# Minibinder variants against an XRE family antidote protein

The target is a bacterial plasmid maintenance system antidote protein of the XRE family.

Target sequence: MPLKSKSSTTISPTQERSKGRIPPTHPGEMLREEFLIPLKLSANALAMAIRVPATRVSEIVNERRGITADTALRLARYFHMTPEFWMNLQTHYDLECARDASDTIIQQDVRPAPIDKKTGALRSNAA

Starting binder: LIAFRQMLKERGKKFLEELEKDKDDPDSKYSNPRRLRDKKTYYQMLLDEAQSEEAKAKAAEAAQ

Modelled complex:
């Protein structure tokens, strides 16, 4: 049995990342720190105002749930902003998480398309 | 509404200035390069949004 119970050193990828990387900053931090706190607006009050379950907002604010397009539309309406603002935060977060998980493997496994510089065509018989 | 957008602009500007001051402090929560870059990106998006929406609202009102 290599694993121990709750005191096991087998740690989730998020905790093991502390060796030289922390996780990307979650968009929920922006919602909490720059919208809810300054406006003295609770997660529950926001959820009621935008007509979603309270757990959806609380999980975003606690950085356990992403901002979907539906949520972005509702937040944009409520805060008089564009949905693109919220989606851009989420897109940045998703790309950073994907880089952390897969960038090395992708660079090893996926080669750039073999484009002939002179013709712009793919070299289908390239060895 | 105007005051809310102004608040967001001022908070964004102040935060970016504080990041610049704190980037070399090893005890700062922004000393980590990843966190610094993410926060700069997000607060720049916030500033751009506040400025862009103000400009769009003026253009829309001028059009109709």
């Amino acid at each position: 049995m290599p694993l121990k119970s709750k005191s096991s050193t087998t740690i989730s990828p998020t905790q093991e990342r502390s060796k030289g990387r922390i996780p990307p900053t979650h968009p929920g931090e922006m919602l909490r720190e720059e919208f809810l706190i300054p406006l003295k607006l609770s997660a529950n009050a926001l959820a009621m105002a935008i007509r979603v379950p309270a757990t959806r907002v609380s999980e975003i604010v606690n950085e356990r749930r992403g901002i979907t397009a539906d949520t972005a539309l509702r937040l944009a309406r409520y805060f008089h902003m564009t949905p693109e603002f919220w989606m851009n935060l989420q897109t940045h977060y998703d790309l950073e998480c994907a880089r952390d998980a897969s960038d090395t493997i992708i660079q090893q496994d996926v080669r750039p398309a073999p484009i002939d510089k002179k013709t712009g065509a793919l070299r289908s018989n390239a060895a | 509404l105007i005051a809310f957008r102004q608040m967001l602009k001022e908070r964004g500007k102040k935060f970016l200035e504080e990041l610049e001051k704190d980037k070399d402090d090893p005890d700062s929560k922004y000393s980590n390069p990843r966190r610094l870059r993410d926060k700069k990106t997000y607060y720049q998006m916030l500033l751009d949004e506040a400025q862009s929406e103000e400009a769009k609202a003026k253009a829309a009102e001028a059009a109709q």

All structures here, and all judgments of whether an edit strengthens, weakens or maintains binding, are computed rather than measured.

## Step 1: L1->M, R37->A, Y42->W

How do these binder edits compare with the starting design, our initial reference? Predicted binding is reduced. In helix 2, W42 reaches target H26 and E29 but gives up tyrosine's contact with target H92 and its hydrogen bond to the T25 backbone. The larger ring may fit poorly, since M1 still meets target H80 and R37 was only at the fringe.

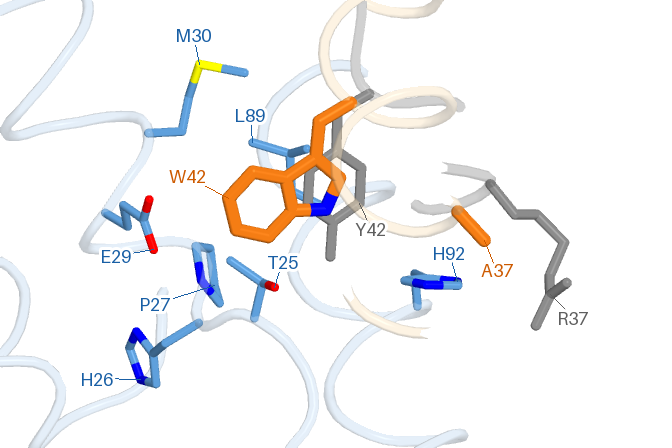
Y42->W and R37->A with target T25, M30, L89 and H92, showing old side chains in gray, new ones in orange and target residues in blue. Each close-up shows one of several predicted models, with close polar atoms joined by dashes; the description keeps to bonds found in a majority of the models.

## Step 2: L8->K, R37->S, L46->K

What if two leucines become lysines and R37 becomes serine? The calculation disfavors this. L8 in helix 1 and L46 in helix 2 both rest against target F35, and neither lysine does. Although K46 pairs with target E34 and K8 finds backbone hydrogen bonds, charge probably suits this oily patch poorly.

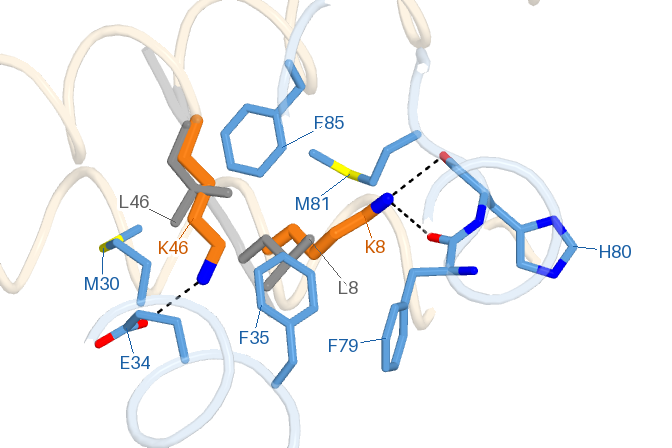
L46->K and L8->K among target M30, E34, F35, M81 and F85.

## Step 3: N32->M, T41->N, K56->T

How does a loop edit fare alongside two in helix 2? The predicted effect is strongly negative. In the reference, N32 touches target I22, T41 meets target H92, and K56 grazes target T82. The variant cannot be placed reliably on the target, so contacts cannot identify the cause.

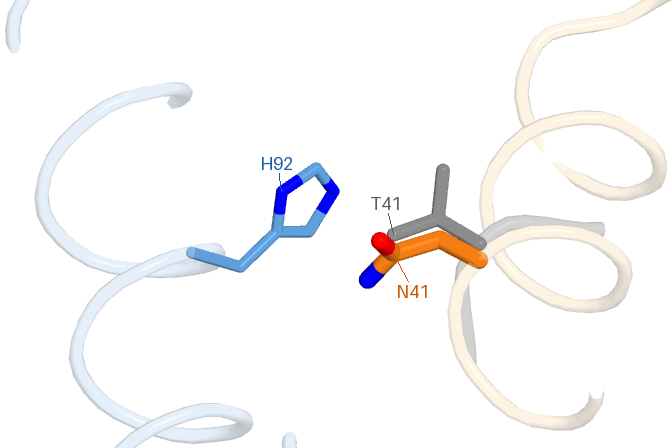
T41->N beside target H92.

## Step 4: L8->Y, D38->R

What follows from a ring at 8 and a reversed charge at 38? The variant is far inferior by the score, with no dependable bound arrangement. D38 had hydrogen-bonded to target T25 and H92, and arginine cannot replace it as an acceptor. Tyrosine might also crowd L8's place against target F35 and M81.

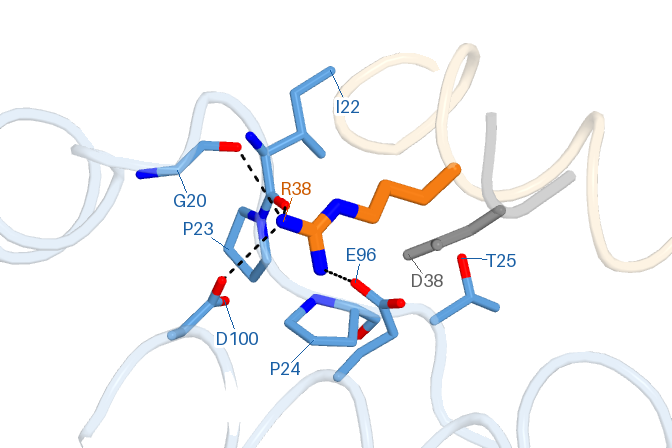
D38->R with target I22, P24, T25, E96 and D100.

## Step 5: F4->L, R5->V, R34->H

What do three smaller side chains do? They are computed to be unfavorable. H34 in helix 2 loses arginine's salt bridges to target E96 and D100. In helix 1, L4 no longer reaches target F35, and V5 drops the hydrogen bond to target H80. Any of these losses could matter.

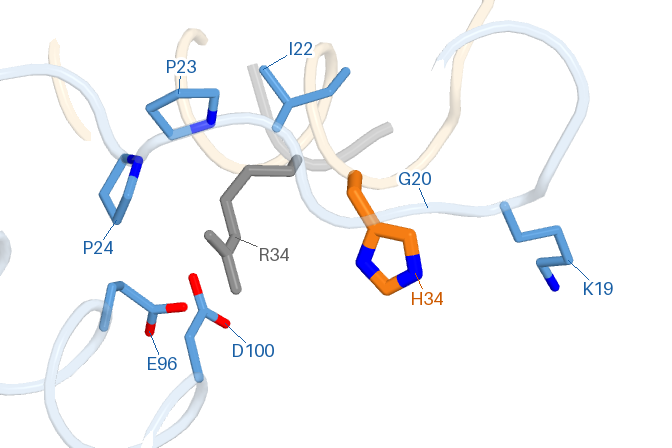
R34->H with target G20, I22, E96 and D100.

## Step 6: L46->V, E53->I

How do valine and isoleucine fare in helix 2? Predicted binding is about unchanged, and the reference stays. V46 keeps contact with target F85 but loses M30 and F35, while I53 only skims the target. The contacts do not explain why this costs so little.

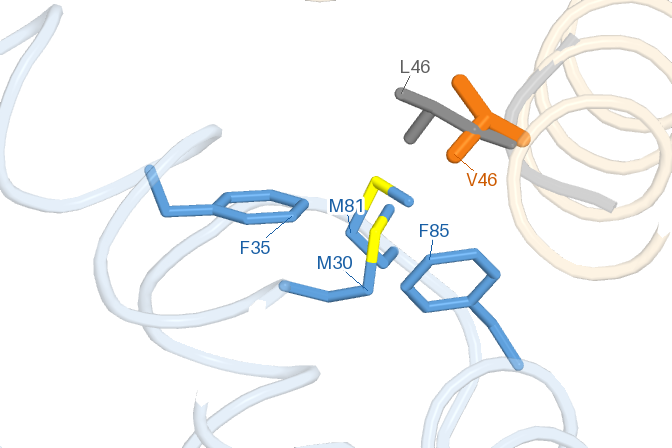
L46->V among target M30, F35, M81 and F85.

## Step 7: R35->Y, T41->L, L46->I

What about isoleucine at 46, with tyrosine at 35 and leucine at 41? This set is inferior by the score. Y35 trades a salt bridge with target E29 for a hydrogen bond and packing, while L41 still meets target H92. I46 loses the same contacts as the tolerated valine, so that loss alone is an unlikely explanation.

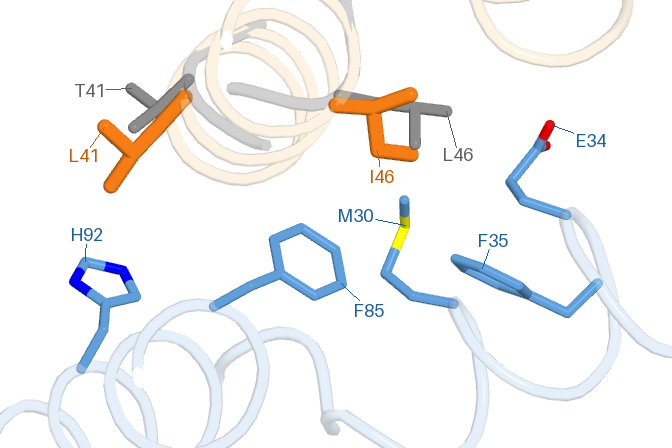
L46->I and T41->L with target M30, F35, F85 and H92, the old binder superimposed on the new pose.

## Step 8: R5->Y

What does tyrosine alone do at position 5? Predicted binding is greatly improved. Y5 keeps arginine's hydrogen bond to the backbone of target H80 and also lies against that residue. The ring's added packing plausibly outweighs the contacts that binder F4 and M7 lose. This variant becomes the reference.

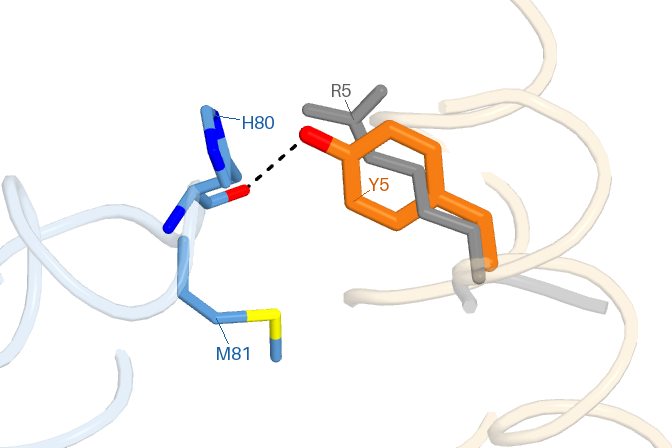
R5->Y beside target H80 and M81.

## Step 9: Y5->N, M7->E, E49->W

Suppose positions 5 and 7 become more polar and 49 becomes aromatic? The calculation strongly disfavors the combination. N5 loses both the bond and the packing with target H80. In helix 2, W49 still touches target M81 and T82 but lacks glutamate's hydrogen bonds to T82. E7 makes no lasting contact, so the clearest suspects are 5 and 49.

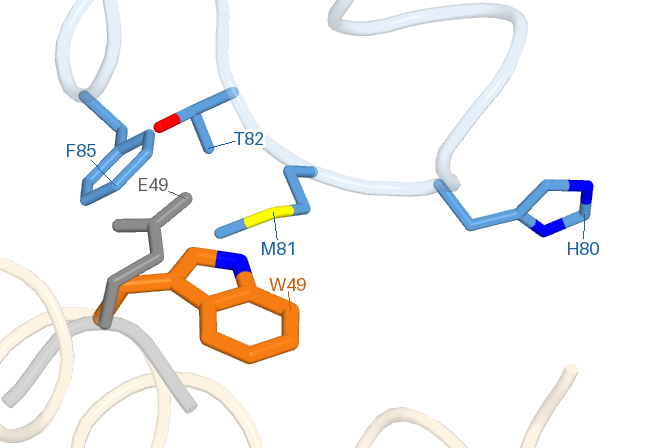
E49->W with target H80, M81, T82 and F85.

## Step 10: F4->M, D38->S

How do methionine at 4 and serine at 38 compare with the reference? Predicted binding is sharply reduced. M4 loses phenylalanine's contact with target L39. S38 preserves the hydrogen bonds to target T25 and H92 but no longer packs against T25. Lost packing at either position may be responsible.

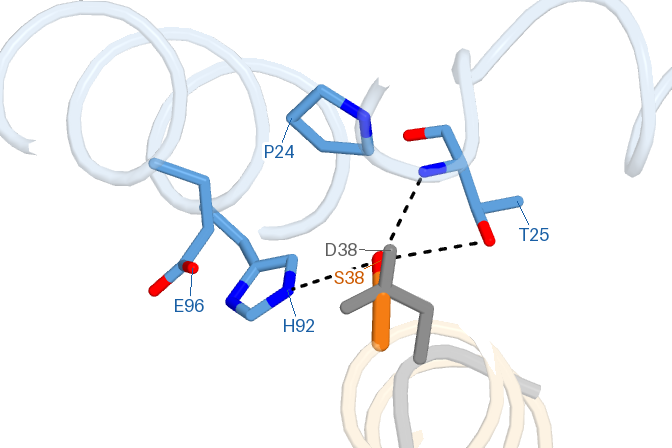
D38->S with target P24, T25, H92 and E96.

## Step 11: R11->N, E49->M

What happens when a charge is removed from each helix? The pair is computed to be highly unfavorable. R11 had a salt bridge to target E34, a hydrogen bond to the E33 backbone and contact with P38, none of which N11 retains. M49, like tryptophan before it, touches target T82 without bonding to it. Both polar anchors may matter.

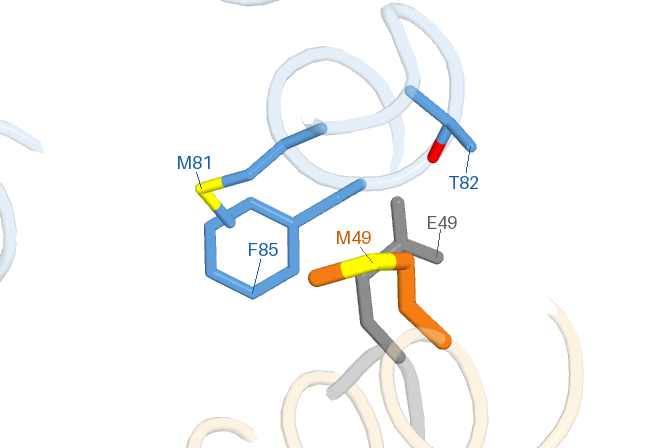
E49->M beside target M81, T82 and F85.

## Step 12: R11->H, R35->H, Y42->L

Where do two histidines and a leucine leave the design? The predicted effect is roughly neutral, so none is carried forward. H11 still hydrogen-bonds to target E34 and touches P38, while H35 leaves target T25 and E29 for I22. L42 covers target T25, M30 and H92 without tyrosine's hydrogen bond, suggesting that bond is dispensable.

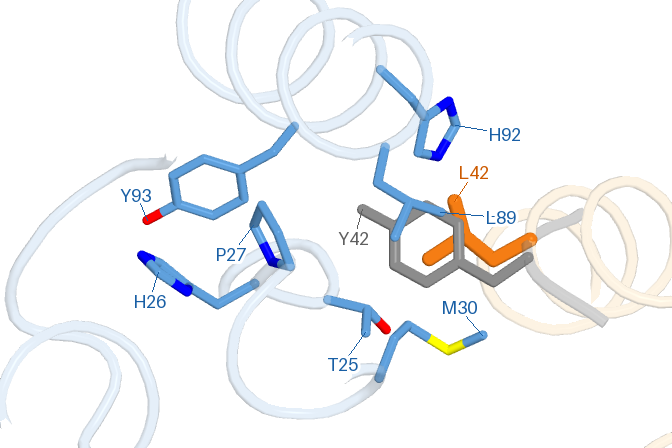
Y42->L among target T25, M30, L89 and H92.

## Step 13: R35->Y, D38->E, Y42->I

What comes of editing three successive turns of helix 2? The variant is about level by the score, and the reference stands. E38 keeps aspartate's charge and its bonds to target T25 and H92. I42 retains tyrosine's packing partners. Y35 shifts to target I22, so the salt bridge from R35 to target E29 appears optional.

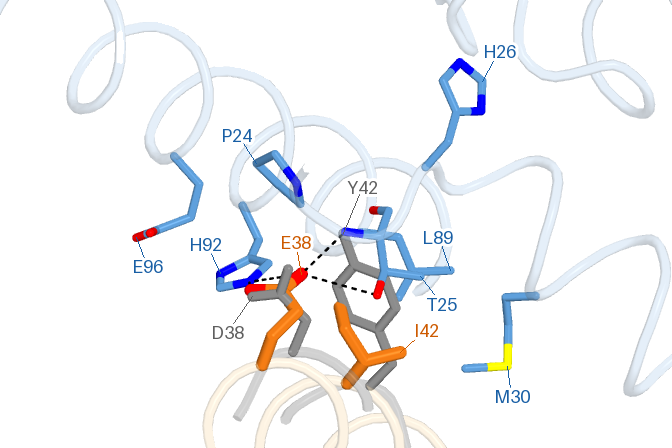
D38->E and Y42->I with target P24, T25, M30, L89 and H92.

## Step 14: R11->L, N32->Y

How do leucine in helix 1 and tyrosine in the loop fare? They are heavily disfavored by the calculation. L11 keeps contact with target P38 but cannot bond to E33 or E34 as arginine did. Y32 loses asparagine's contact with target I22. The tolerated histidine in step 12 suggests that 11 needs a polar link to target E34, though the loop edit may share the blame.

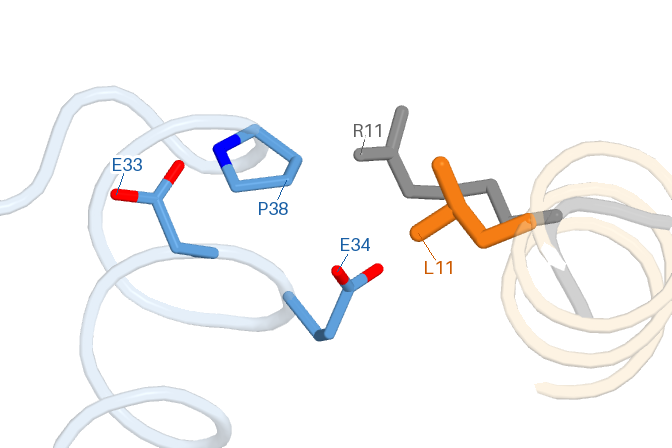
R11->L beside target E33, E34 and P38.

## Step 15: Y42->T, E53->L

What do threonine at 42 and leucine at 53 bring? The predicted effect is positive, and both join the reference. T42 sits against target T25, L89 and H92, losing tyrosine's hydrogen bond and its contact with M30. Farther along helix 2, L53 settles onto target M81, where glutamate had only brushed nearby residues. That hydrophobic contact may help, but neither edit is tested alone.

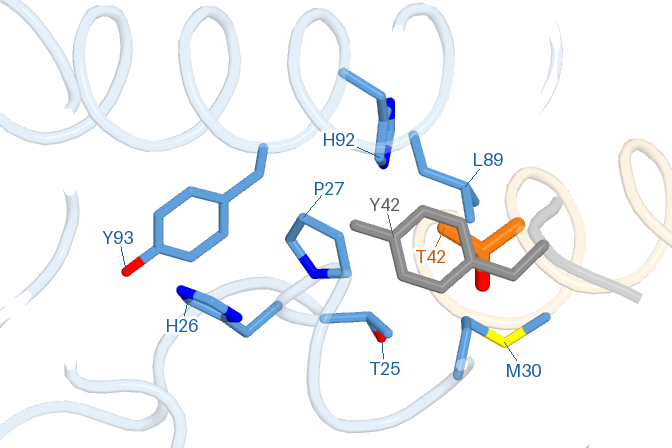
Y42->T among target T25, M30, L89 and H92.

## Step 16: M45->I

Does a branched side chain at 45 make a difference? Predicted binding is essentially unchanged, and M45 stays. Both residues reach target N88 and L89 from helix 2, with isoleucine exchanging target H92 for F85. One nonpolar contact seems to stand in for another.

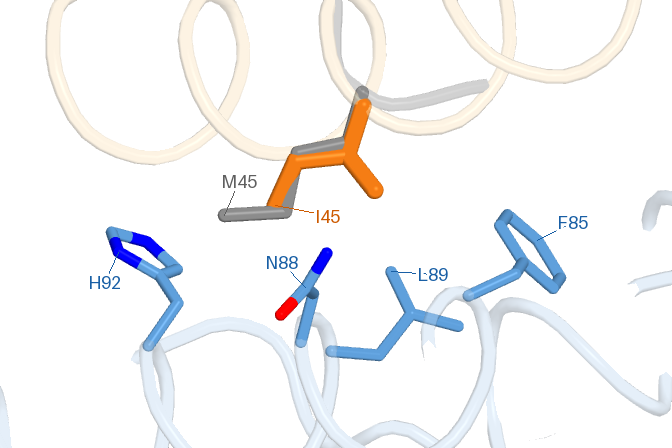
M45->I with target F85, N88, L89 and H92, the old binder superimposed on the new pose.

## Step 17: E18->Q, R35->A, T42->V

What about valine at 42, with glutamine at 18 and alanine at 35? The variant is superior by the score and becomes the reference. V42 replaces threonine's hydroxyl with a methyl, keeps its contacts and adds target M30, which plausibly suits this largely nonpolar site. A35 touches target I22 as arginine did, and position 18 in helix 1 stays off the interface. Credit cannot be divided among the three.

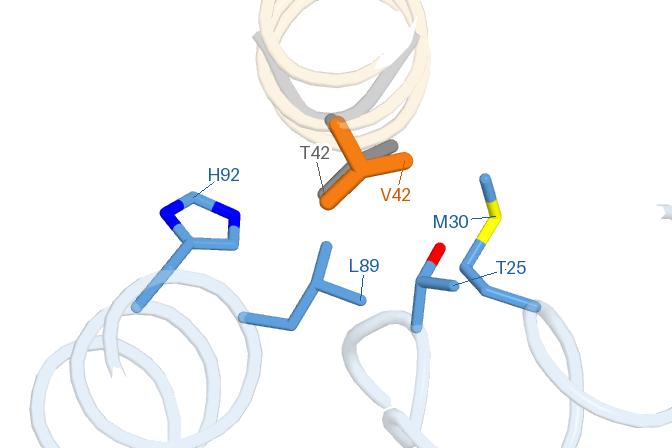
T42->V among target T25, M30, L89 and H92.

## The design with R5->Y, E18->Q, R35->A, Y42->V and E53->L

This is the best design overall, with a confidently modelled interface and predicted binding far above that of the start.

Final binder: LIAFYQMLKERGKKFLEQLEKDKDDPDSKYSNPRALRDKKTVYQMLLDEAQSLEAKAKAAEAAQ

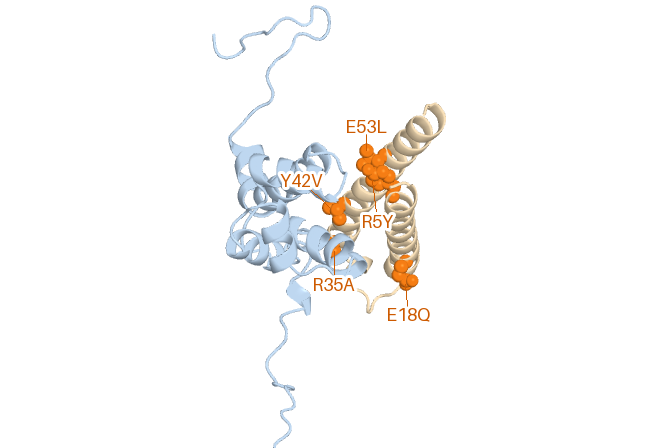
The whole final complex, with the target pale blue, the binder pale orange and side chains that differ from the start as orange spheres.

## What this target wants from a binder

The predictions favor a hydrophobic center with polar anchors around it. The clearest single gain is tyrosine at binder position 5, which both packs against and hydrogen-bonds to target H80. Most other preferences are inferred from combined edits.

In the center, binder F4, L8, Y43, M45 and L46 cover target M30, F35, L39, M81, F85 and L89. The favored designs add a compact residue such as valine at 42 and a leucine at 53.

Among the anchors, the predictions favor an acid at 38 for target T25 and H92, and glutamate at 49 for target T82. Position 11 suits arginine or histidine able to reach target E34, and position 34 suits arginine for target E96 and D100. Position 35 is more permissive.

The calculations argue against variants with lysines at 8 and 46, tryptophan at 42, arginine or serine at 38, or nonpolar residues at 11 or 49. Binder N32 also deserves caution, since both variants that replace it are strongly disfavored.